# Minibinder design against a Microbacterium invictum DUF4352 protein

The binder covers a surface with two parts: a helix rich in tryptophan and aliphatic side chains, and a group of loops that mix nonpolar and charged residues. The target is a DUF4352 domain-containing protein from Microbacterium invictum, possibly just one domain of it.

Target sequence: MSAPGWTRETADAATRRGVAVKRWAAWTAAGAMLVAAWGVAAITPPDDAASAPFPVAATLGSEATGRNMALTVTNPRMSEGATGRSAAQSRALWSAEGTWLVVDLEARSLDSDTGVHLNLVDLVVGERTFSASDRPVSMRRIGLATGLDQSGGLAYELPEDILDDAGAATARLRLGLSDDDRLDSVIELQLDLTTLPHESDAEIAEPDWSRP

Starting binder, 64 residues: DLEDFSKEELEEIFEISKKTHKEMALDEQGNYDKMSKEEKKINKEIKKALGKFFLFYPKWLKNQ

A model of the two together, with the target as the first chain:
């Protein structure tokens, strides 16, 4: 039996008219339909990850599972140029020269609670810590979906002498969520920056569903 | 109740739900802190509802 006050006509009308440019109205319509549909059923939160030491160690190319997220890091490479879309300028084409580490990331939330953004996106090289660049559109601070993977890039602008740092062979990529009232696990991947492929330019992929 | 929708209707809702989440996730990058408390609340409730559907639909589809 349908939930009171909702019909197939209401769902169809909202979805057919979702072409309006008023995006937050479209959010509200889509969300209201789903909330109403679920209003009569209890939803169990996703299972917690098994107890594990912090940080959780990751391996390149393999999925790592922390307490409240799962992710896979692939395709690390160094480059002299980075290309993507500007986070600040209406997604205009953006590029920058420098010394860049670019990685590809696939991630999802395991937690249906609020505050599931990828806010910890640090690279540690020796005693120095670098956050992912906020200039291009990337997975930095992306809101993760529960149960559904998104893929995209992360880019780190580094000093041109970074490979001379003794810590470059044992750099650590640290990834995590944050939540106002919660401790999040940190997933950590060791990278040897000195052995990565070098490219003249690396494209920073915008977040998208892993299997569109 | 979601069981009242056809497979075709649920697939359409799934595709729209993915589009909605993607638009929200991209829009909030760099802009989330600029949203009002009420906008953040609506954003969070919508994401919670979307996540419940994302967990539901693939499992339902396997059992059809």
């Amino acid at each position: 039996m349908s939930a009171p006050g909702w019909t197939r006509e209401t769902a169809d009308a909202a979805t057919r008219r979702g072409v309006a440019v008023k995006r937050w109205a479209a959010w509200t319509a889509a969300g209201a339909m789903l909330v109403a549909a679920w209003g009569v059923a209890a939803i169990t939160p996703p299972d917690d990850a098994a107890s594990a030491p912090f940080p959780v160690a990751a391996t390149l190319g393999s999925e790592a599972t922390g307490r409240n997220m799962a992710l896979t890091v692939t395709n690390p490479r160094m480059s002299e140029g980075a290309t993507g879309r500007s986070a600040a300028q209406s997604r205009a084409l953006w590029s920058a020269e420098g010394t860049w580490l670019v990685v590809d990331l696939e991630a999802r939330s395991l937690d249906s609670d609020t505050g599931v953004h990828l806010n910890l996106v640090d690279l540690v090289v020796g005693e120095r810590t670098f956050s992912a660049s906020d200039r291009p559109v990337s997975m930095r601070r992306i809101g993760l979906a529960t149960g559904l993977d998104q893929s995209g890039g992360l880019a780190y602008e580094l000093p041109e002498d970074i490979l001379d740092d003794a810590g470059a062979a044992t750099a650590r990529l640290r990834l995590g969520l944050s939540d106002d009232d919660r401790l999040d696990s940190v997933i950590e991947l060791q990278l040897d920056l000195t052995t990565l492929p070098h490219e003249s330019d690396a494209e920073i992929a915008e977040p998208d569903w892993s299997r569109p | 109740d979601l069981e009242d929708f056809s497979k075709e209707e649920l697939e359409e809702i799934f595709e729209i739900s993915k589009k909605t989440h993607k638009e929200m996730a991209l829009d909030e990058q760099g802009n989330y802190d600029k949203m009002s408390k009420e906008e953040k609340k609506i954003n969070k409730e919508i994401k919670k509802a979307l996540g419940k559907f994302f967990l539901f639909y693939p499992k339902w589809l396997k059992n059809q």

Two binder helices and their connecting loop supply most of the starting contacts. They meet the target's helix around W27, L34 and W38, its loops around A145, L148 and W209, and its strand residue H117. Each design is compared with the parent, meaning the best design up to that point. All structures and effects here come from computation, not experiment.

## 1. H21->N

When H21->N is introduced into the starting binder, predicted binding is greatly weakened. H21, in the first helix, lies against the target's A145 and W209, while the variant cannot be placed on the target with confidence. Asparagine is smaller and has no ring, so it probably fills this spot poorly. The change is dropped.

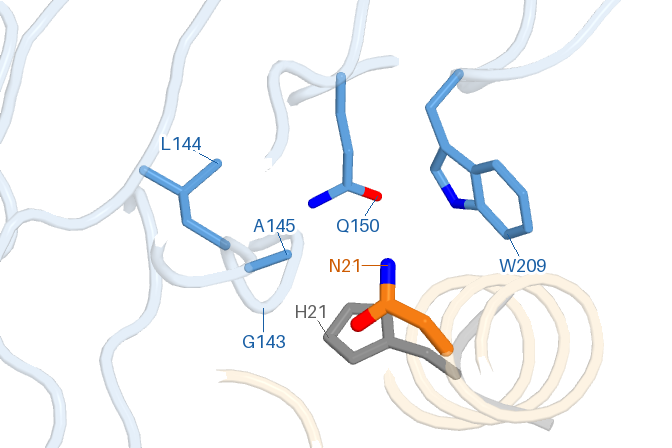
H21->N near the target's A145 and W209, with the old side chain in gray, the new one in orange and target residues in blue. Each close-up shows one of several predicted models, with close polar atoms joined by dashes; only those that persist from model to model count as bonds in the text.

## 2. E23->A + M24->Y

The binder is altered by E23->A + M24->Y, and its modelled grip loosens sharply. In the parent's first helix, M24 rests on the target's W27 and E23 only grazes it. The variant has no reliable bound arrangement. A rigid tyrosine may not fit where flexible methionine does, but the two effects cannot be separated. Neither change is kept.

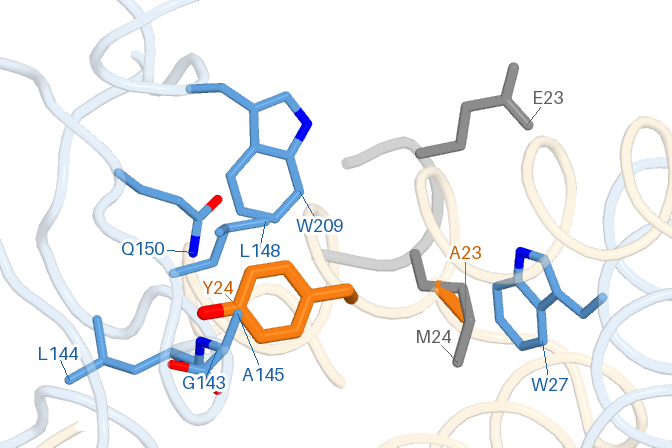
E23->A + M24->Y laid onto the parent's pose, with target residues including W27, L144 and W209.

## 3. E9->Y + F54->A

Our calculations indicate that E9->Y + F54->A strongly disfavors complex formation. E9, in the first helix, has no lasting contact with the target, whereas F54, in the second, sits against the target's A145, L148 and W209. No dependable complex emerges. Removing the phenyl ring is the likelier cause, though it is not tested alone. Both changes are discarded.

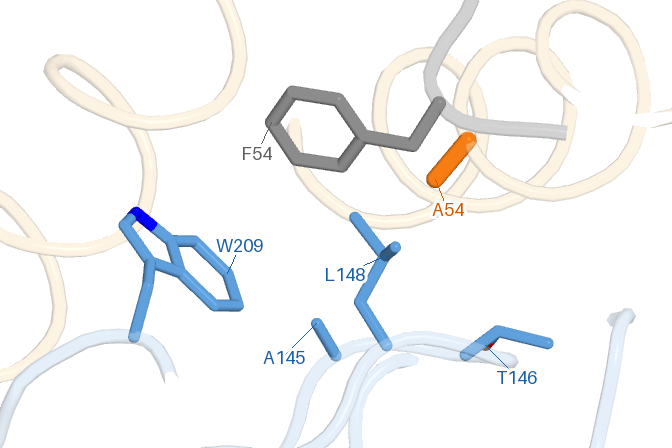
F54->A with the target's A145, T146, L148 and W209.

## 4. K18->Q + G30->F

Model output for K18->Q + G30->F shows essentially unaltered binding. In the first helix, Q18 still touches the target's W209 but lacks the lysine's contact with L148 and the backbone hydrogen bond to W209. In the binder's loop, F30 reaches the target's A87, where glycine made no regular contact. Gains and losses may cancel, and the parent stays.

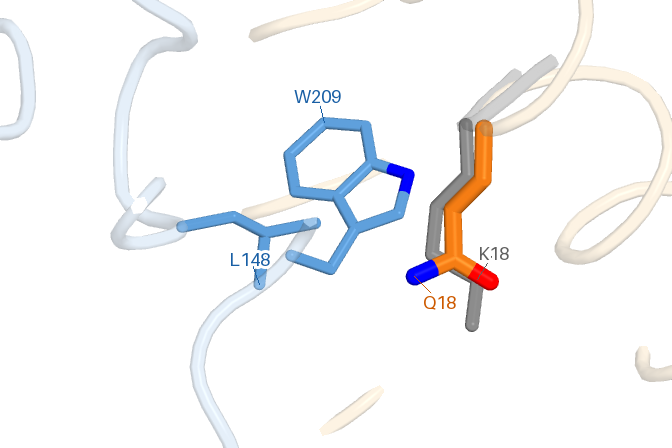
K18->Q beside the target's L148 and W209.

## 5. I13->L

When I13->L is introduced, predicted binding improves. Isoleucine at this first-helix position only brushes the target's L34, while leucine settles against it. Leucine branches farther from the backbone, which may suit this nonpolar neighbor better. The binder also shifts, giving up contacts with the target's A37 and G31. This design becomes the parent.

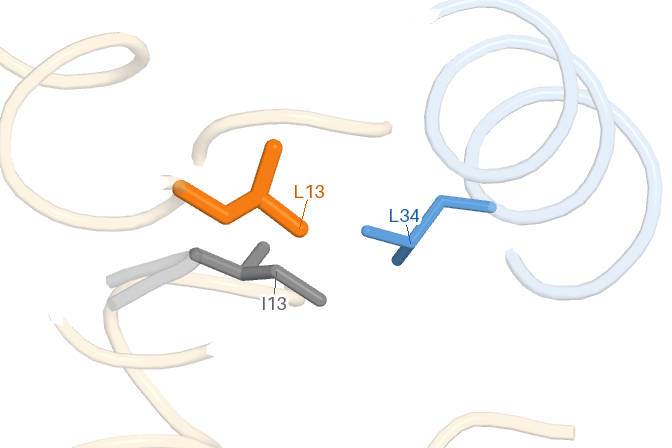
I13->L next to the target's L34.

## 6. E28->R

Altering the binder by E28->R greatly loosens its predicted grip. E28, at the end of the first helix, lies against the target's H117 and hydrogen-bonds to it. With arginine, the binder finds no convincing placement. A long, positive hydrogen-bond donor is probably a poor substitute for a carboxylate that can accept a bond from histidine. E28 stays.

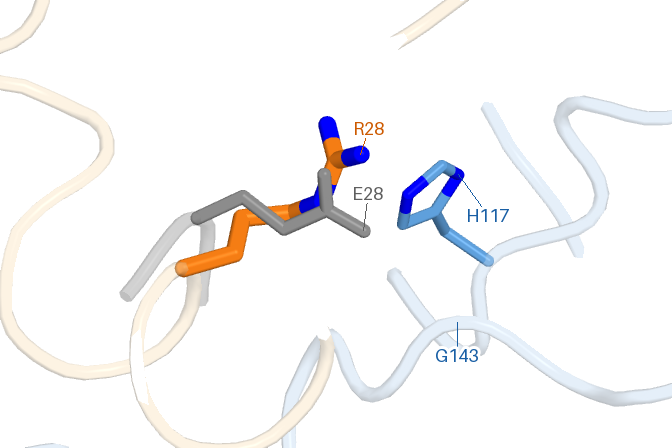
E28->R with the target's H117 and G143.

## 7. E45->D

Our calculations indicate that E45->D favors complex formation. Neither acid at this second-helix position makes a lasting target contact, so local contacts do not explain the gain. The binder repositions: its T20 meets the target's W27, its Y32 meets D179, and its K40 forms a salt bridge with D180. The benefit may be indirect. D45 joins L13 in the parent.

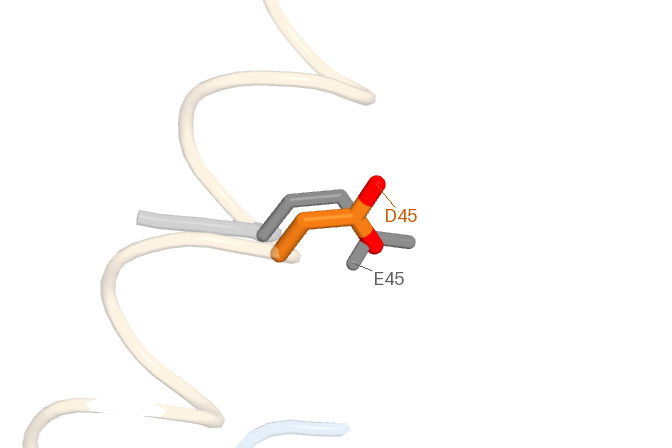
E45->D, with no target residue close enough to be drawn.

## 8. D33->G

Model output for D33->G shows severely impaired binding. In the parent, this loop aspartate sits near the like-charged D180 of the target, so removing it might seem helpful. Yet glycine makes no regular contact, and the binder moves, pulling its L13 off the target's L34 and its T20 and M24 off W27. Glycine may leave the loop too flexible. D33 is retained.

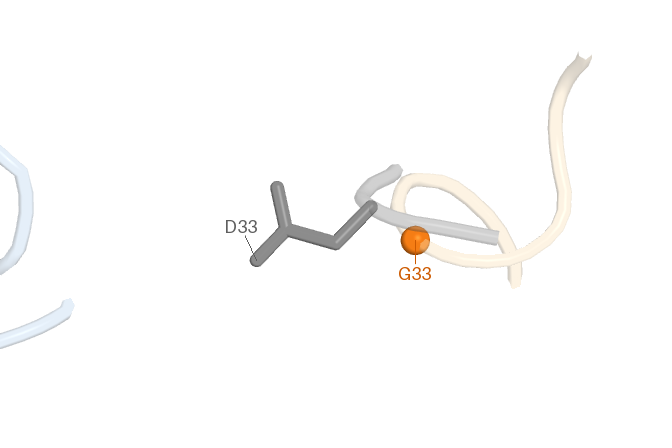
D33->G with the old binder laid onto the new pose and no target residue near enough to draw.

## 9. E28->L + F54->I

When E28->L + F54->I is introduced, predicted binding is much weaker. Leucine cannot make E28's hydrogen bond to the target's H117, and isoleucine lacks the flat ring that F54 sets against A145, L148 and W209. The complex cannot be modelled with confidence. Either loss could be responsible, and neither change goes forward.

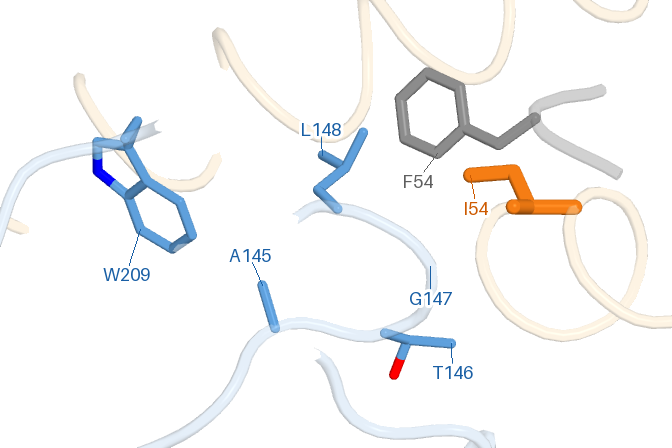
F54->I with target residues including A145, L148 and W209.

## 10. K40->L

The binder is altered by K40->L, and its computed grip slackens considerably. K40, in the second helix, pairs with the target's D180, whereas leucine finds no regular partner. The binder shifts, and although its F56 reaches the target's I43, other contacts with the target's R23 and H117 are lost. The charge pair probably helps orient this parent, which keeps K40.

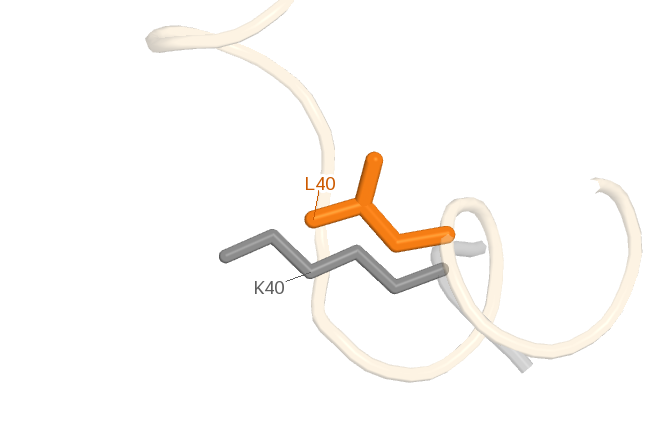
K40->L with the old binder laid onto the new pose and no target residue within drawing range.

## 11. L50->Y

Our calculations indicate that L50->Y is about neutral toward complex formation. Both side chains reach from the second helix to the target's L34, suggesting room for a ring but no reward for it. The binder's E28 loses its close packing with the target's H117, though not the hydrogen bond. The parent keeps leucine.

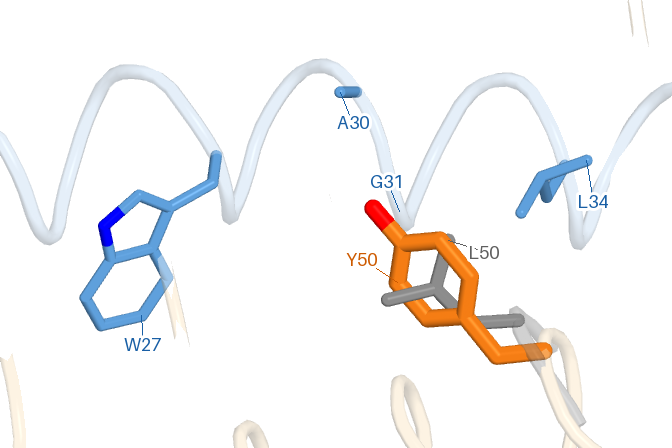
L50->Y with the target's W27, A30, G31 and L34.

## 12. N43->R + P58->M

Model output for N43->R + P58->M shows improved binding. Neither original second-helix residue has a regular target contact. R43 now skims the target's W27, and M58 skims G147 and L148. The binder's E23 gains a hydrogen bond to the target's W27, while its D27 loses a salt bridge to R23. Replacing proline may steady the helix, but neither change can be credited alone. Both enter the parent.

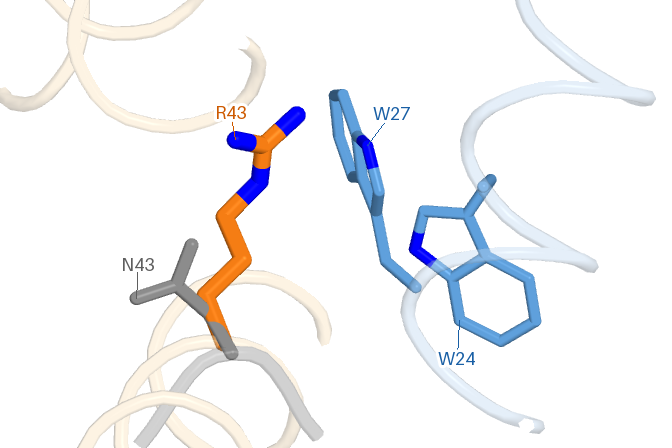
N43->R near the target's W24 and W27.

## 13. Y32->F + I46->A

When Y32->F + I46->A is introduced, predicted binding is essentially unchanged. Without its hydroxyl, the loop's ring still meets the target's H117 but no longer D179. In the second helix, alanine gives up isoleucine's contact with the target's W27. New polar links, from binder K44 to target D180 and binder K47 to target H117, may compensate. The parent is unchanged.

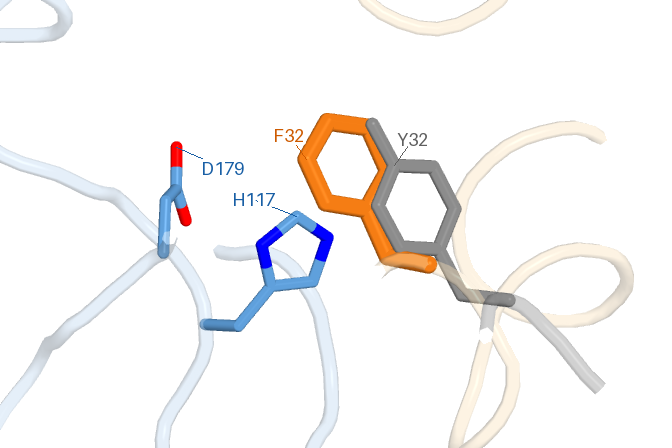
Y32->F beside the target's H117 and D179.

## 14. E28->K

Altering the binder by E28->K loosens its modelled grip substantially. The hydrogen bond to the target's H117 disappears, and lysine makes no lasting contact in its place. The binder's nearby Q29 and Y32 also lose contact with the target's I142 and D179, respectively. As with arginine and leucine, the missing acceptor is a plausible cause. Glutamate remains.

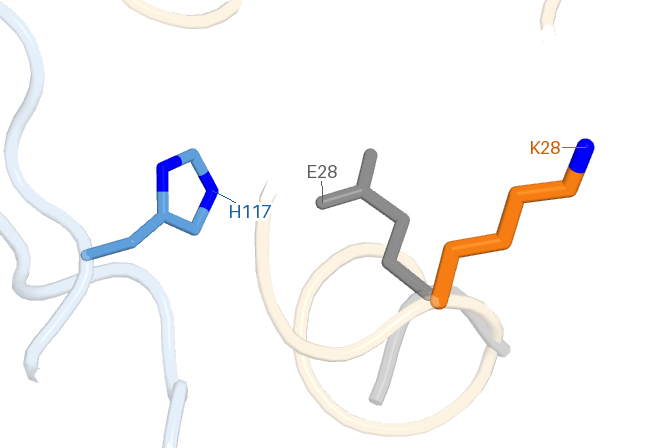
E28->K next to the target's H117.

## 15. G51->R

Our calculations indicate that G51->R disfavors complex formation. Glycine in the second helix only just reaches the target's T146. Arginine lies against it, forms salt bridges with D111 and D113, and hydrogen-bonds to the S112 backbone. However, the binder's K44 and K48 both lose their hold on the target's D113. Arginine may simply displace existing partners, so more local contacts need not mean a better interface. G51 is kept.

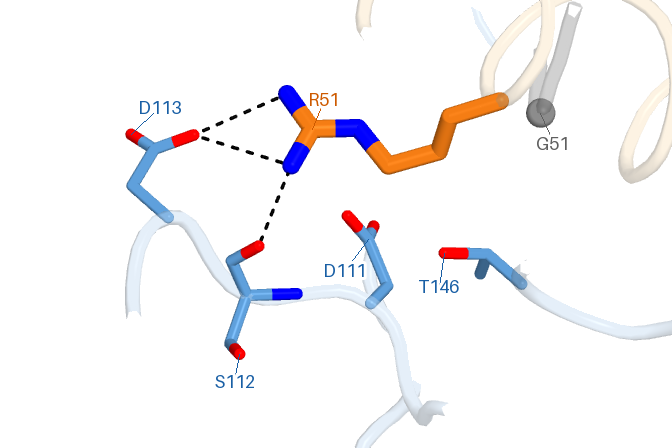
G51->R with the target's D111, S112, D113 and T146.

## 16. F14->Y

Model output for F14->Y shows little difference in binding. Either ring extends from the first helix onto the target's L148, and the added hydroxyl gains no partner. The parent keeps phenylalanine.

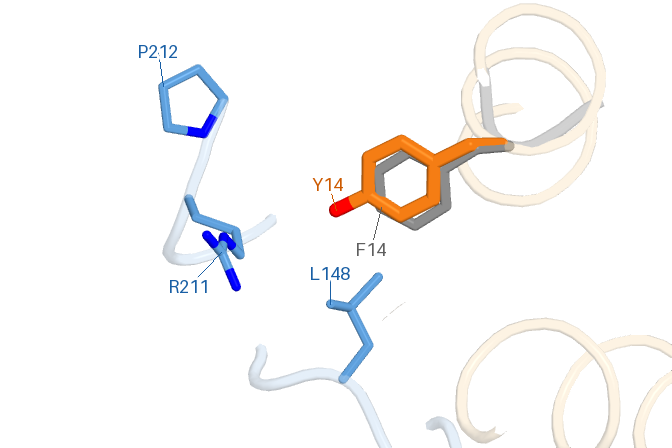
F14->Y with the target's L148, R211 and P212.

## The resulting binder

The best design overall is design 12, carrying I13->L + N43->R + E45->D + P58->M. It is predicted to bind far better than the start, with a confidently modelled interface.

Final sequence: DLEDFSKEELEELFEISKKTHKEMALDEQGNYDKMSKEEKKIRKDIKKALGKFFLFYMKWLKNQ

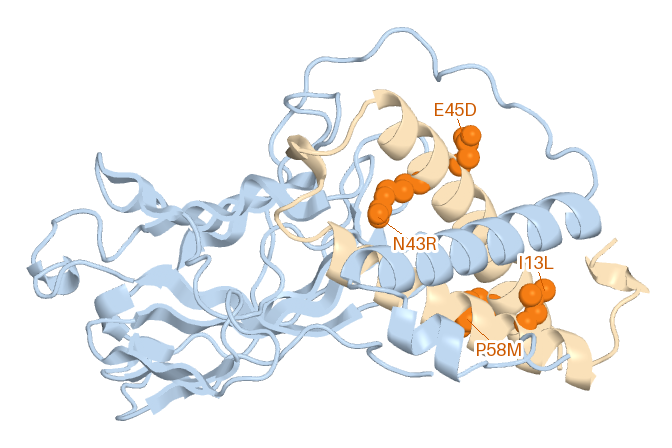
The whole final complex, with the target in pale blue, the binder in pale orange and the side chains that differ from the start as orange spheres.

## What this target wants

The predictions favor nonpolar cover for the target's helix. The binder's L13, A49, L50 and F53 gather around the target's L34, with leucine preferred to isoleucine at 13 and tyrosine tolerated at 50. The binder's T20, E23, M24 and I46 meet the target's W27.

At the target's A145, L148 and W209, the predictions favor rings: histidine at binder position 21, phenylalanine or tyrosine at 14, and probably phenylalanine at 54, although that position is only changed alongside others.

Among polar contacts, glutamate at binder position 28, facing the target's H117, has the clearest support. The calculations also favor keeping the binder's D33, which pairs with the target's R141 in the final model, and K40, although its bridge to D180 is absent there. D45 and the R43 and M58 pair are favored despite little or no direct contact.

The changes to avoid, by these predictions, are a positive charge at 28, asparagine at 21, glycine at 33, leucine at 40 and arginine at 51, where it appears to compete with the binder's K44 and K48 for the target's D113.